# Fitting an antibody to an acidic face of DNA-damage-inducible protein I

How does an antibody grip a surface where carboxylates lie beside hydrophobic side chains? Covering nonpolar groups is favorable, but taking water from a charge is costly unless a partner replaces it. This is the problem posed by DNA-damage-inducible protein I from Gammaproteobacteria, and the binder here is an antibody Fv. All structures and outcomes are computed predictions, and real binding may differ.

Target: MRVEMIVKADGLPKDKFSLIEPEIQRRLSVIDPDVRVRIRKGENNHLEIMDKSKDNREKAHEILEEMFNEADEWLYN

Starting Fv: VH: QVQLVQSGAEVKKPGASVKVSCKASGYNFTFHAMNWVRQAPRQGLEWMGMISVIFNKPRYAQKFKDRVTMTRDTSTSTVYMELSSLRSEDTAVYYCAREGSVGGLSGLMSYWGQGTLVTVSS VL: DIVMTQTPLSLSVTPGQPASISCRSSESLLLSNGNSALYWYLHKPGQPPQLLIYLASNRASGVPDRFSGSGSGTDFTLKISRVEAEDVGVYYCMQGFEVPRTFGGGTKVEIK

Here is the predicted structure of the unmutated complex.
Amino acid sequence: MRVEMIVKADGLPKDKFSLIEPEIQRRLSVIDPDVRVRIRKGENNHLEIMDKSKDNREKAHEILEEMFNEADEWLYN
Amino acid sequence: QVQLVQSGAEVKKPGASVKVSCKASGYNFTFHAMNWVRQAPRQGLEWMGMISVIFNKPRYAQKFKDRVTMTRDTSTSTVYMELSSLRSEDTAVYYCAREGSVGGLSGLMSYWGQGTLVTVSS
Amino acid sequence: DIVMTQTPLSLSVTPGQPASISCRSSESLLLSNGNSALYWYLHKPGQPPQLLIYLASNRASGVPDRFSGSGSGTDFTLKISRVEAEDVGVYYCMQGFEVPRTFGGGTKVEIK
């Protein structure tokens, strides 16, 4: 699985932004332990999930939505 | 401080549409989904739907799916809920509520807007 | 959809006396970590809903210790050890286990 993401993260300190990619890798490892993740800041959010399985792409999308909703747990602390 | 500030009260005629805004501040707007919940007079709280702000993906309660549209504008940190084909039973206070927990768990609505009264009358 | 059932529909309580509200879900709300995705809200007239209890038993910040939540899986209880005038309103349980989110029908608490 390969994940490319652009995140609008205005006002997020650089040291906090650097936490996002490892957290994506950790959470998606339940689907694919070899997942490759690239993330950057941008003006618009974008998510691209490349995997042969539609089910894996759908699961990954759900995991990432939940991850960001839980930002108090892994990002703000 | 997390703040959700909604647009003002509206009076509509049956068959019209209403668009309620919810402007967010004090957090990373795109990270958290936004829920919409309403309360009609003498009724309980009713979940209408939510939008994944980060991925621009709405999900609607079955009751509203044909009449509700939820959108967001990341440049203004604002979420919108539009309800069409209004009926008198749509008279309610409409709330936006941010997804996410004080303890970091999704499925919780810990921060709420002040509410927007929408009155539908002839 | 998960159906949330609250009892009673209303309570009329003498000030200083305890109150107990029951909430039952049509499906288990138990998460893999042992917590239940069950939340309690108080809705006072003219105010937005207020979070009281998260994950069945944890008090939200600023909530008095006279409020307590218990239960797991499908059966949950909110207790107020001594009802005060400021506790008047409608109490709702909500499940956060799945989408769509669903509320109980509410329990109106009044002072008699």

Numbering is sequential along each chain. Antibody residues are marked heavy or light, and all others are the target's. Each design modifies the incumbent, the best design so far, and is compared with it.

## 1. What does heavy Thr30Asp do?

Predicted affinity is essentially unchanged. Threonine hydrogen-bonds to the target's Lys8 backbone, whereas aspartate bonds to Asn45, plausibly an even trade. The starting design remains the incumbent.

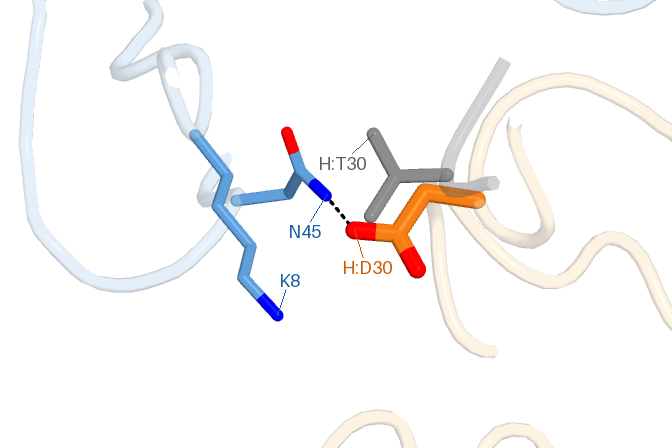
Heavy Thr30Asp beside target Lys8 and Asn45, with the old side chain gray, the new one orange and target residues blue. The close-ups each come from a single predicted structure, whose polar contacts are dashed; the text goes by what most predictions agree on, which may be fewer bonds.

## 2. How does heavy Arg98Asp + Ser101Ala fare?

A large loss is predicted, and no reliable pose emerges. Heavy Arg98 forms a salt bridge with Asp72, while heavy Ser101 only grazes Asn69. Charge reversal is the likelier cause, though neither mutation is isolated.

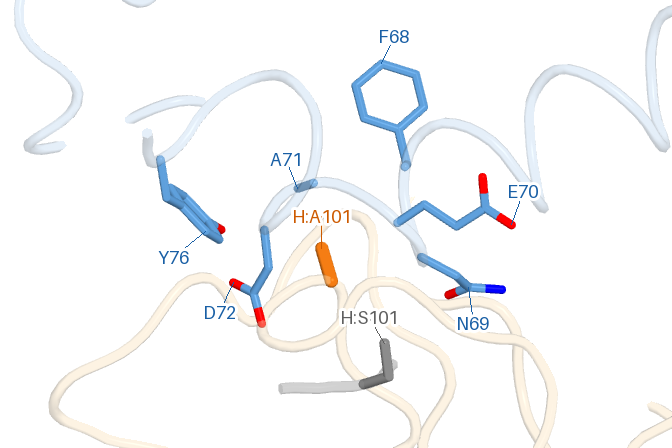
Heavy Ser101Ala, overlaid on the earlier pose, near target Asn69 and Asp72.

## 3. What follows from heavy Phe31Tyr + Lys57Arg?

The pair is expected to enhance affinity greatly and becomes the incumbent. Tyrosine keeps the ring's contacts with Phe68 and Leu75, exchanging Val7 and Leu12 for Tyr76. Where lysine hardly reaches His61 and Glu65, arginine lies against both and forms a salt bridge with Glu65. Either mutation could supply the benefit.

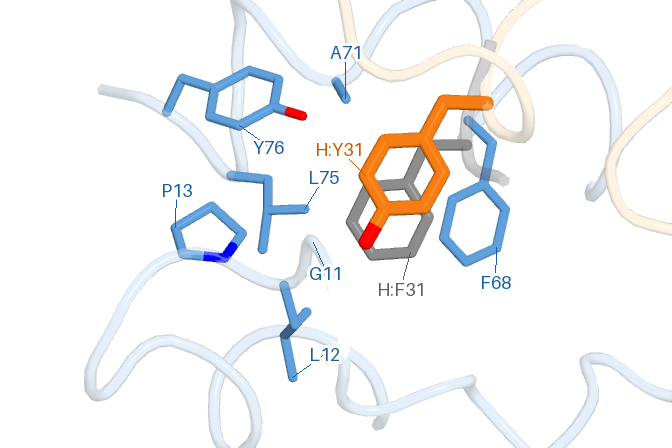
Heavy Phe31Tyr among target Leu12, Phe68, Leu75 and Tyr76.

## 4. What is the effect of heavy Thr30Glu?

It brings a predicted gain and is carried forward. In the incumbent, threonine merely brushes Asn45. Glutamate hydrogen-bonds to it and forms a salt bridge with Lys8, suggesting that an acid suits this basic spot on an acidic target.

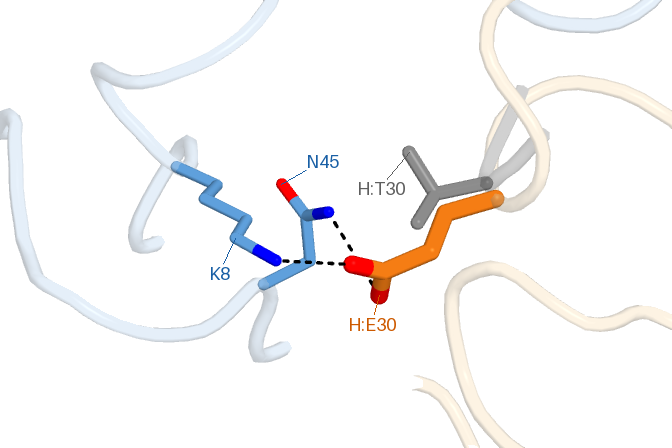
Heavy Thr30Glu with target Lys8 and Asn45.

## 5. What happens with heavy Phe55Arg?

This is expected to reduce affinity sharply. Phenylalanine rests against Asn45, His46, Leu47 and Glu65, while the arginine variant cannot be placed confidently. This patch between strand and helix probably prefers a nonpolar ring to a charge, despite the acids nearby.

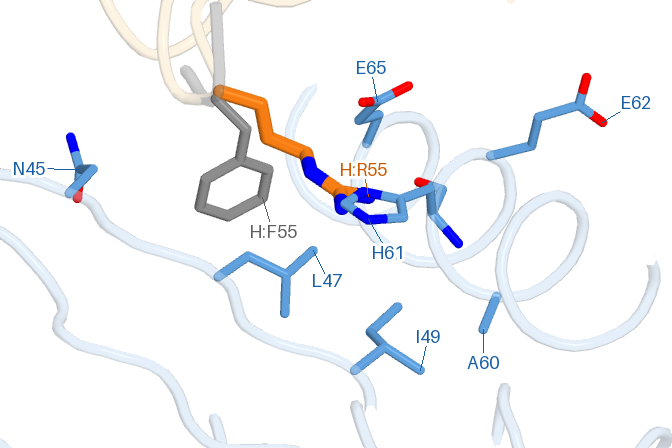
Heavy Phe55Arg, overlaid on the earlier pose, near target Asn45, Leu47 and Glu65.

## 6. Does heavy Ser106Lys change anything?

Predicted affinity holds level, so the incumbent stays. Serine hydrogen-bonds to Glu70 and the Glu66 backbone. Lysine simply leans on Glu66, and heavy Arg59 loses its salt bridge to Glu65. New contacts, heavy Asn28 with Tyr76 and heavy Phe55 with Phe68, may compensate.

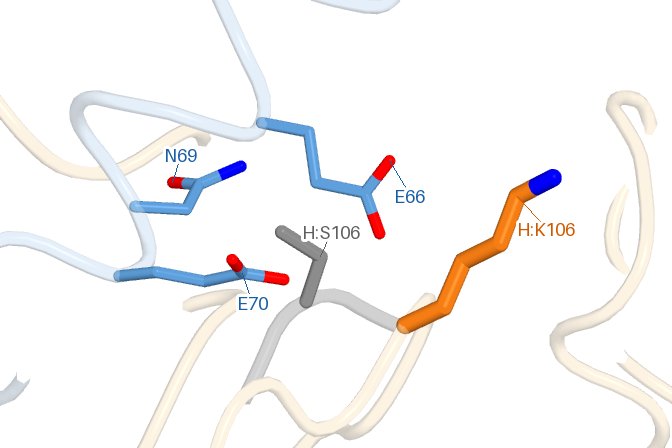
Heavy Ser106Lys beside target Glu66 and Glu70.

## 7. What about heavy Glu30Asp + Ser106Lys?

No appreciable change is predicted, and neither mutation is kept. Lysine again gives up serine's hydrogen bonds, while aspartate preserves the Lys8 salt bridge and the Asn45 bond. That bridge, absent with aspartate in design 1, may matter more than side-chain length.

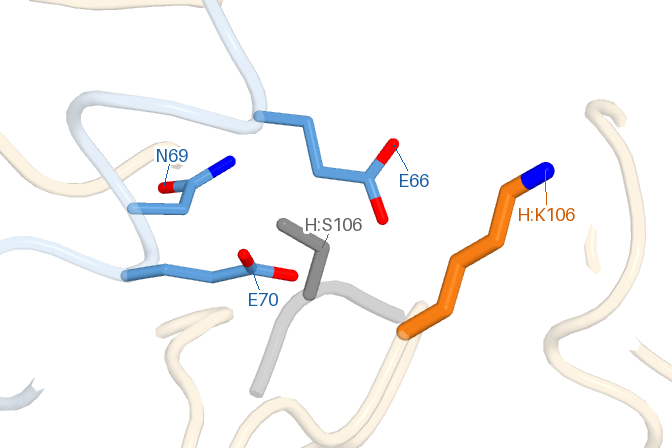
Heavy Ser106Lys near target Glu66, Asn69 and Glu70.

## 8. Where does heavy Tyr31Ser + Phe55Arg lead?

It leads to a large predicted loss, with no dependable pose. Serine removes the ring lying against Phe68, Ala71, Leu75 and Tyr76, and arginine replaces the one against Leu47. Because heavy Phe55Arg is very costly alone, serine's share is unknown.

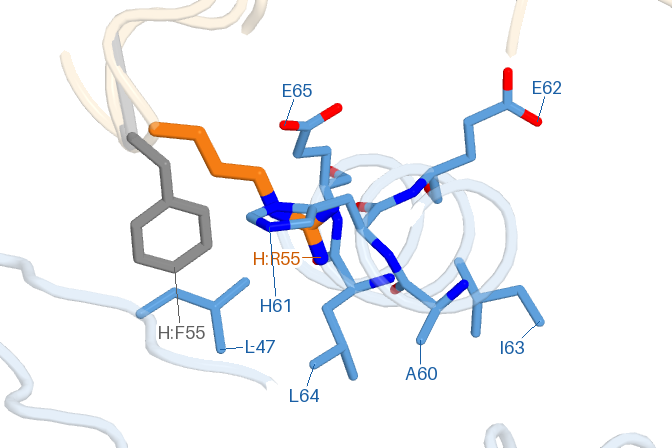
Heavy Phe55Arg, overlaid on the earlier pose, near target Leu47, His61 and Glu65.

## 9. How does heavy Ser52His + Phe55Leu compare?

Predicted affinity falls steeply, and the pose is uncertain. Heavy Ser52 hydrogen-bonds to Glu65, where histidine may be too bulky. Leucine stays nonpolar but may miss the flat ring's fit against His46 and Leu47. Either could be responsible.

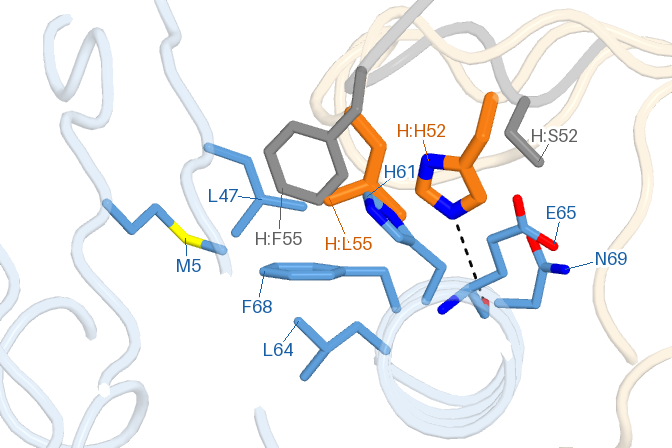
Heavy Ser52His + Phe55Leu with target Leu47, Glu65 and Phe68.

## 10. Does heavy His32Ile make a difference?

Expected affinity is about the same, and histidine stays. Both side chains sit against Asn69, so this contact apparently does not require an imidazole. Heavy Phe55 picks up Met5 and Phe68 without evident benefit.

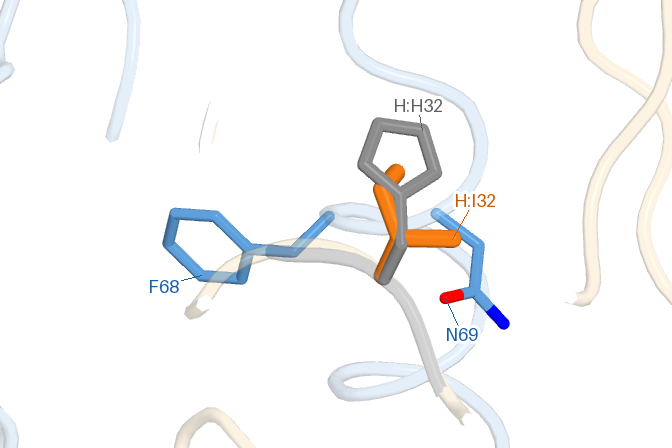
Heavy His32Ile beside target Phe68 and Asn69.

## 11. What comes of heavy Ala33Ser + Glu99Asn?

A predicted gain makes this the incumbent. Serine keeps alanine's backbone hydrogen bond to Asn69 and adds another through its hydroxyl. Heavy residue 99 only skims Asn69 before and after, but removing its charge may ease repulsion from the acidic helix. The contributions cannot be separated.

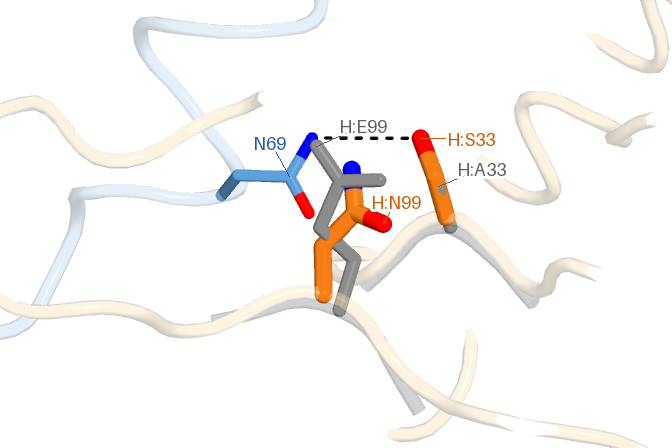
Heavy Ala33Ser + Glu99Asn around target Asn69.

## 12. What does heavy Tyr31Asp + Ser101Lys do?

The pair is expected to reduce affinity severely, leaving no trustworthy pose. Aspartate replaces the ring against Phe68 and Leu75 with a charge, probably a poor match. Lysine may also contribute, adding bulk where serine lightly meets the helix around Glu70 and Asp72.

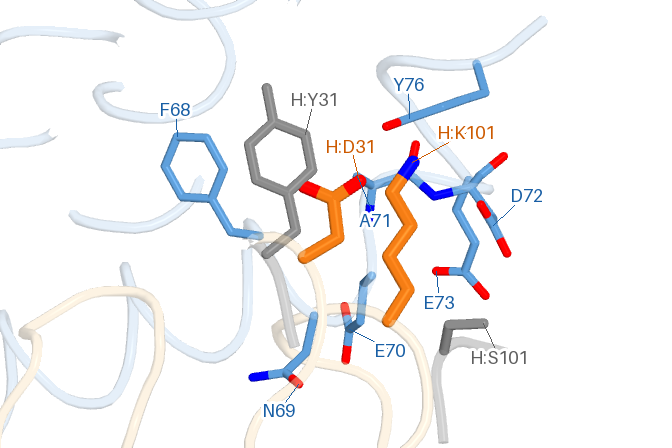
Heavy Tyr31Asp + Ser101Lys, overlaid on the earlier pose, near target Phe68, Asp72 and Tyr76.

## 13. How does heavy Phe55Asn + Asn99His turn out?

The predicted loss is large. Heavy Asn55 retains Leu47 and hydrogen-bonds to His61 and Glu65, but abandons Met5, Asn45, His46 and Phe68. Histidine settles against Asn69, while heavy Tyr31 and heavy Ser52 lose hydrogen bonds. Polar contacts seem a poor substitute for the ring, though histidine may share the blame.

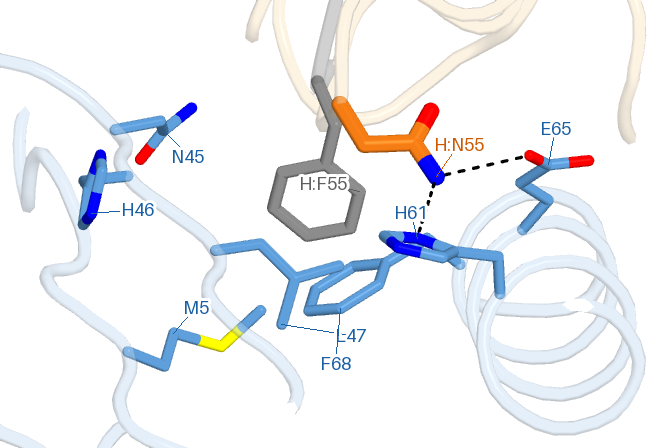
Heavy Phe55Asn among target Met5, Leu47, His61 and Glu65.

## 14. Does heavy Gly103His matter?

Predicted affinity scarcely moves, and glycine stays. Glycine has no persistent target contact, while histidine bonds to Glu73 through its own backbone. Competition from water may leave that bond worth little.

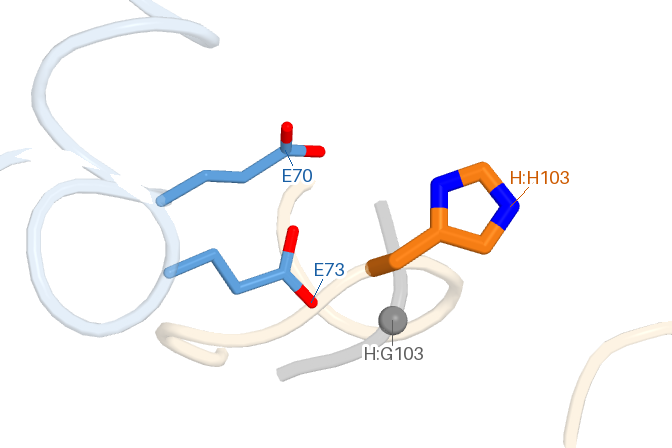
Heavy Gly103His near target Glu70 and Glu73.

## 15. What results from heavy Ser52Gly + Phe55Pro?

A large loss is expected, and the complex has no well-defined pose. The mutations remove the hydroxyl bonded to Glu65 and the ring against Met5, Leu47 and Phe68. Flexible glycine and restrictive proline could also reshape CDR-H2.

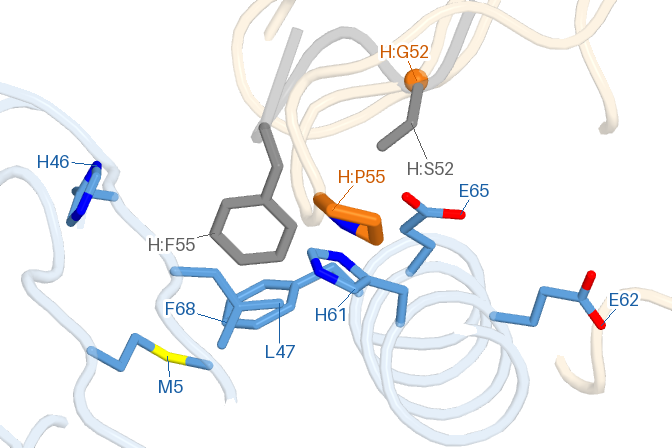
Heavy Ser52Gly + Phe55Pro, overlaid on the earlier pose, near target Leu47, Glu65 and Phe68.

## 16. What is the effect of heavy Ser101Thr?

It is predicted to be neutral and is not kept. Serine only grazes the helix, whereas threonine touches Glu70 and Glu73 and hydrogen-bonds to the latter. These added contacts do not explain the flat outcome.

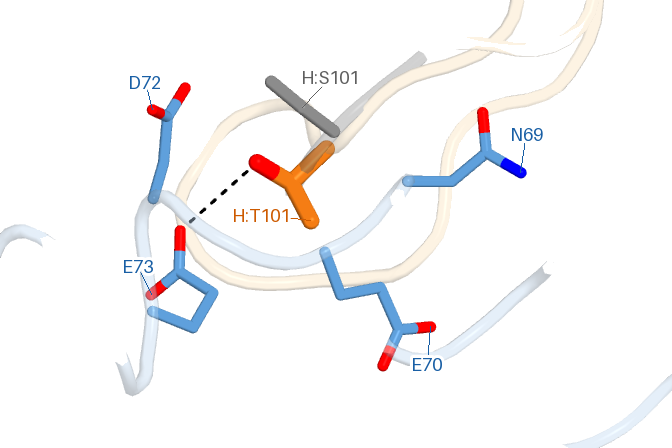
Heavy Ser101Thr beside target Glu70 and Glu73.

## 17. How does heavy Tyr31Trp + Ser52Trp fare?

This design is expected to reduce affinity. Heavy Trp31 reaches Leu12, Ile20 and Trp74 but loses Tyr76 and the backbone bond to Asn69. Heavy Trp52 adds Leu47, Leu64 and Phe68, yet Glu65 loses its bond to that position and its salt bridge with heavy Arg57. These losses may outweigh the extra packing and a new bond from heavy Ser33 to Glu65.

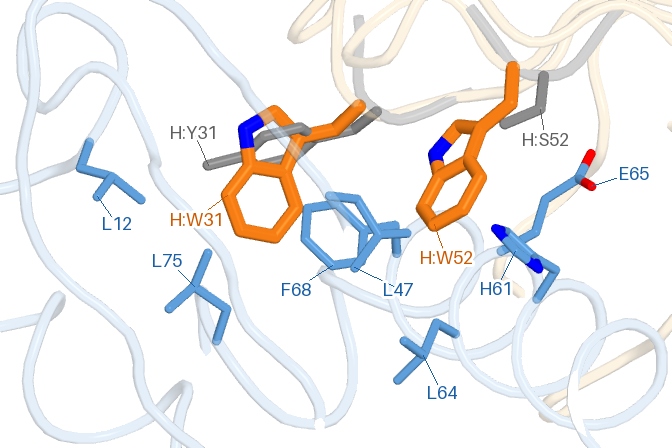
Heavy Tyr31Trp + Ser52Trp among target Leu12, Leu47, Glu65 and Phe68.

## Which design is best overall?

Design 11 leads, with a large predicted gain over the start. It carries heavy Thr30Glu + Phe31Tyr + Ala33Ser + Lys57Arg + Glu99Asn and an unchanged light chain.

Final Fv: VH: QVQLVQSGAEVKKPGASVKVSCKASGYNFEYHSMNWVRQAPRQGLEWMGMISVIFNRPRYAQKFKDRVTMTRDTSTSTVYMELSSLRSEDTAVYYCARNGSVGGLSGLMSYWGQGTLVTVSS VL: DIVMTQTPLSLSVTPGQPASISCRSSESLLLSNGNSALYWYLHKPGQPPQLLIYLASNRASGVPDRFSGSGSGTDFTLKISRVEAEDVGVYYCMQGFEVPRTFGGGTKVEIK

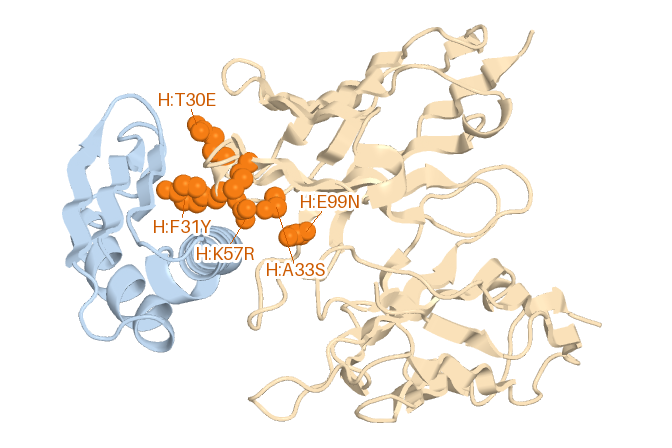
The final complex, with the target pale blue, the binder pale orange and side chains that differ from the start as orange spheres.

## What does this target want from a binder?

The predictions favor aromatic packing surrounded by well-placed polar groups, mostly from CDR-H1 and CDR-H2. Heavy Tyr31 covers Phe68, Ala71, Leu75 and Tyr76, while heavy Phe55, beside heavy Ile54, covers Met5, Leu47 and Phe68. Every design replacing heavy Phe55 shows a large predicted loss, although only arginine is tested alone.

Around these rings, the favored design matches charges locally: an acid at heavy position 30 for Lys8, heavy Arg57 for Glu65, and heavy Arg59 for Glu62 and Glu65. Serines at heavy positions 33 and 52 offer small hydrogen-bonding groups to Asn69 and Glu65 respectively, and heavy position 99 is uncharged.

The predictions argue against losing either ring. With less certainty, since the evidence comes from paired mutations, they also discourage bulk at heavy position 52 and an acid in place of heavy Arg98. The single mutations at heavy positions 32, 101, 103 and 106 make little difference, so an added contact need not mean higher predicted affinity.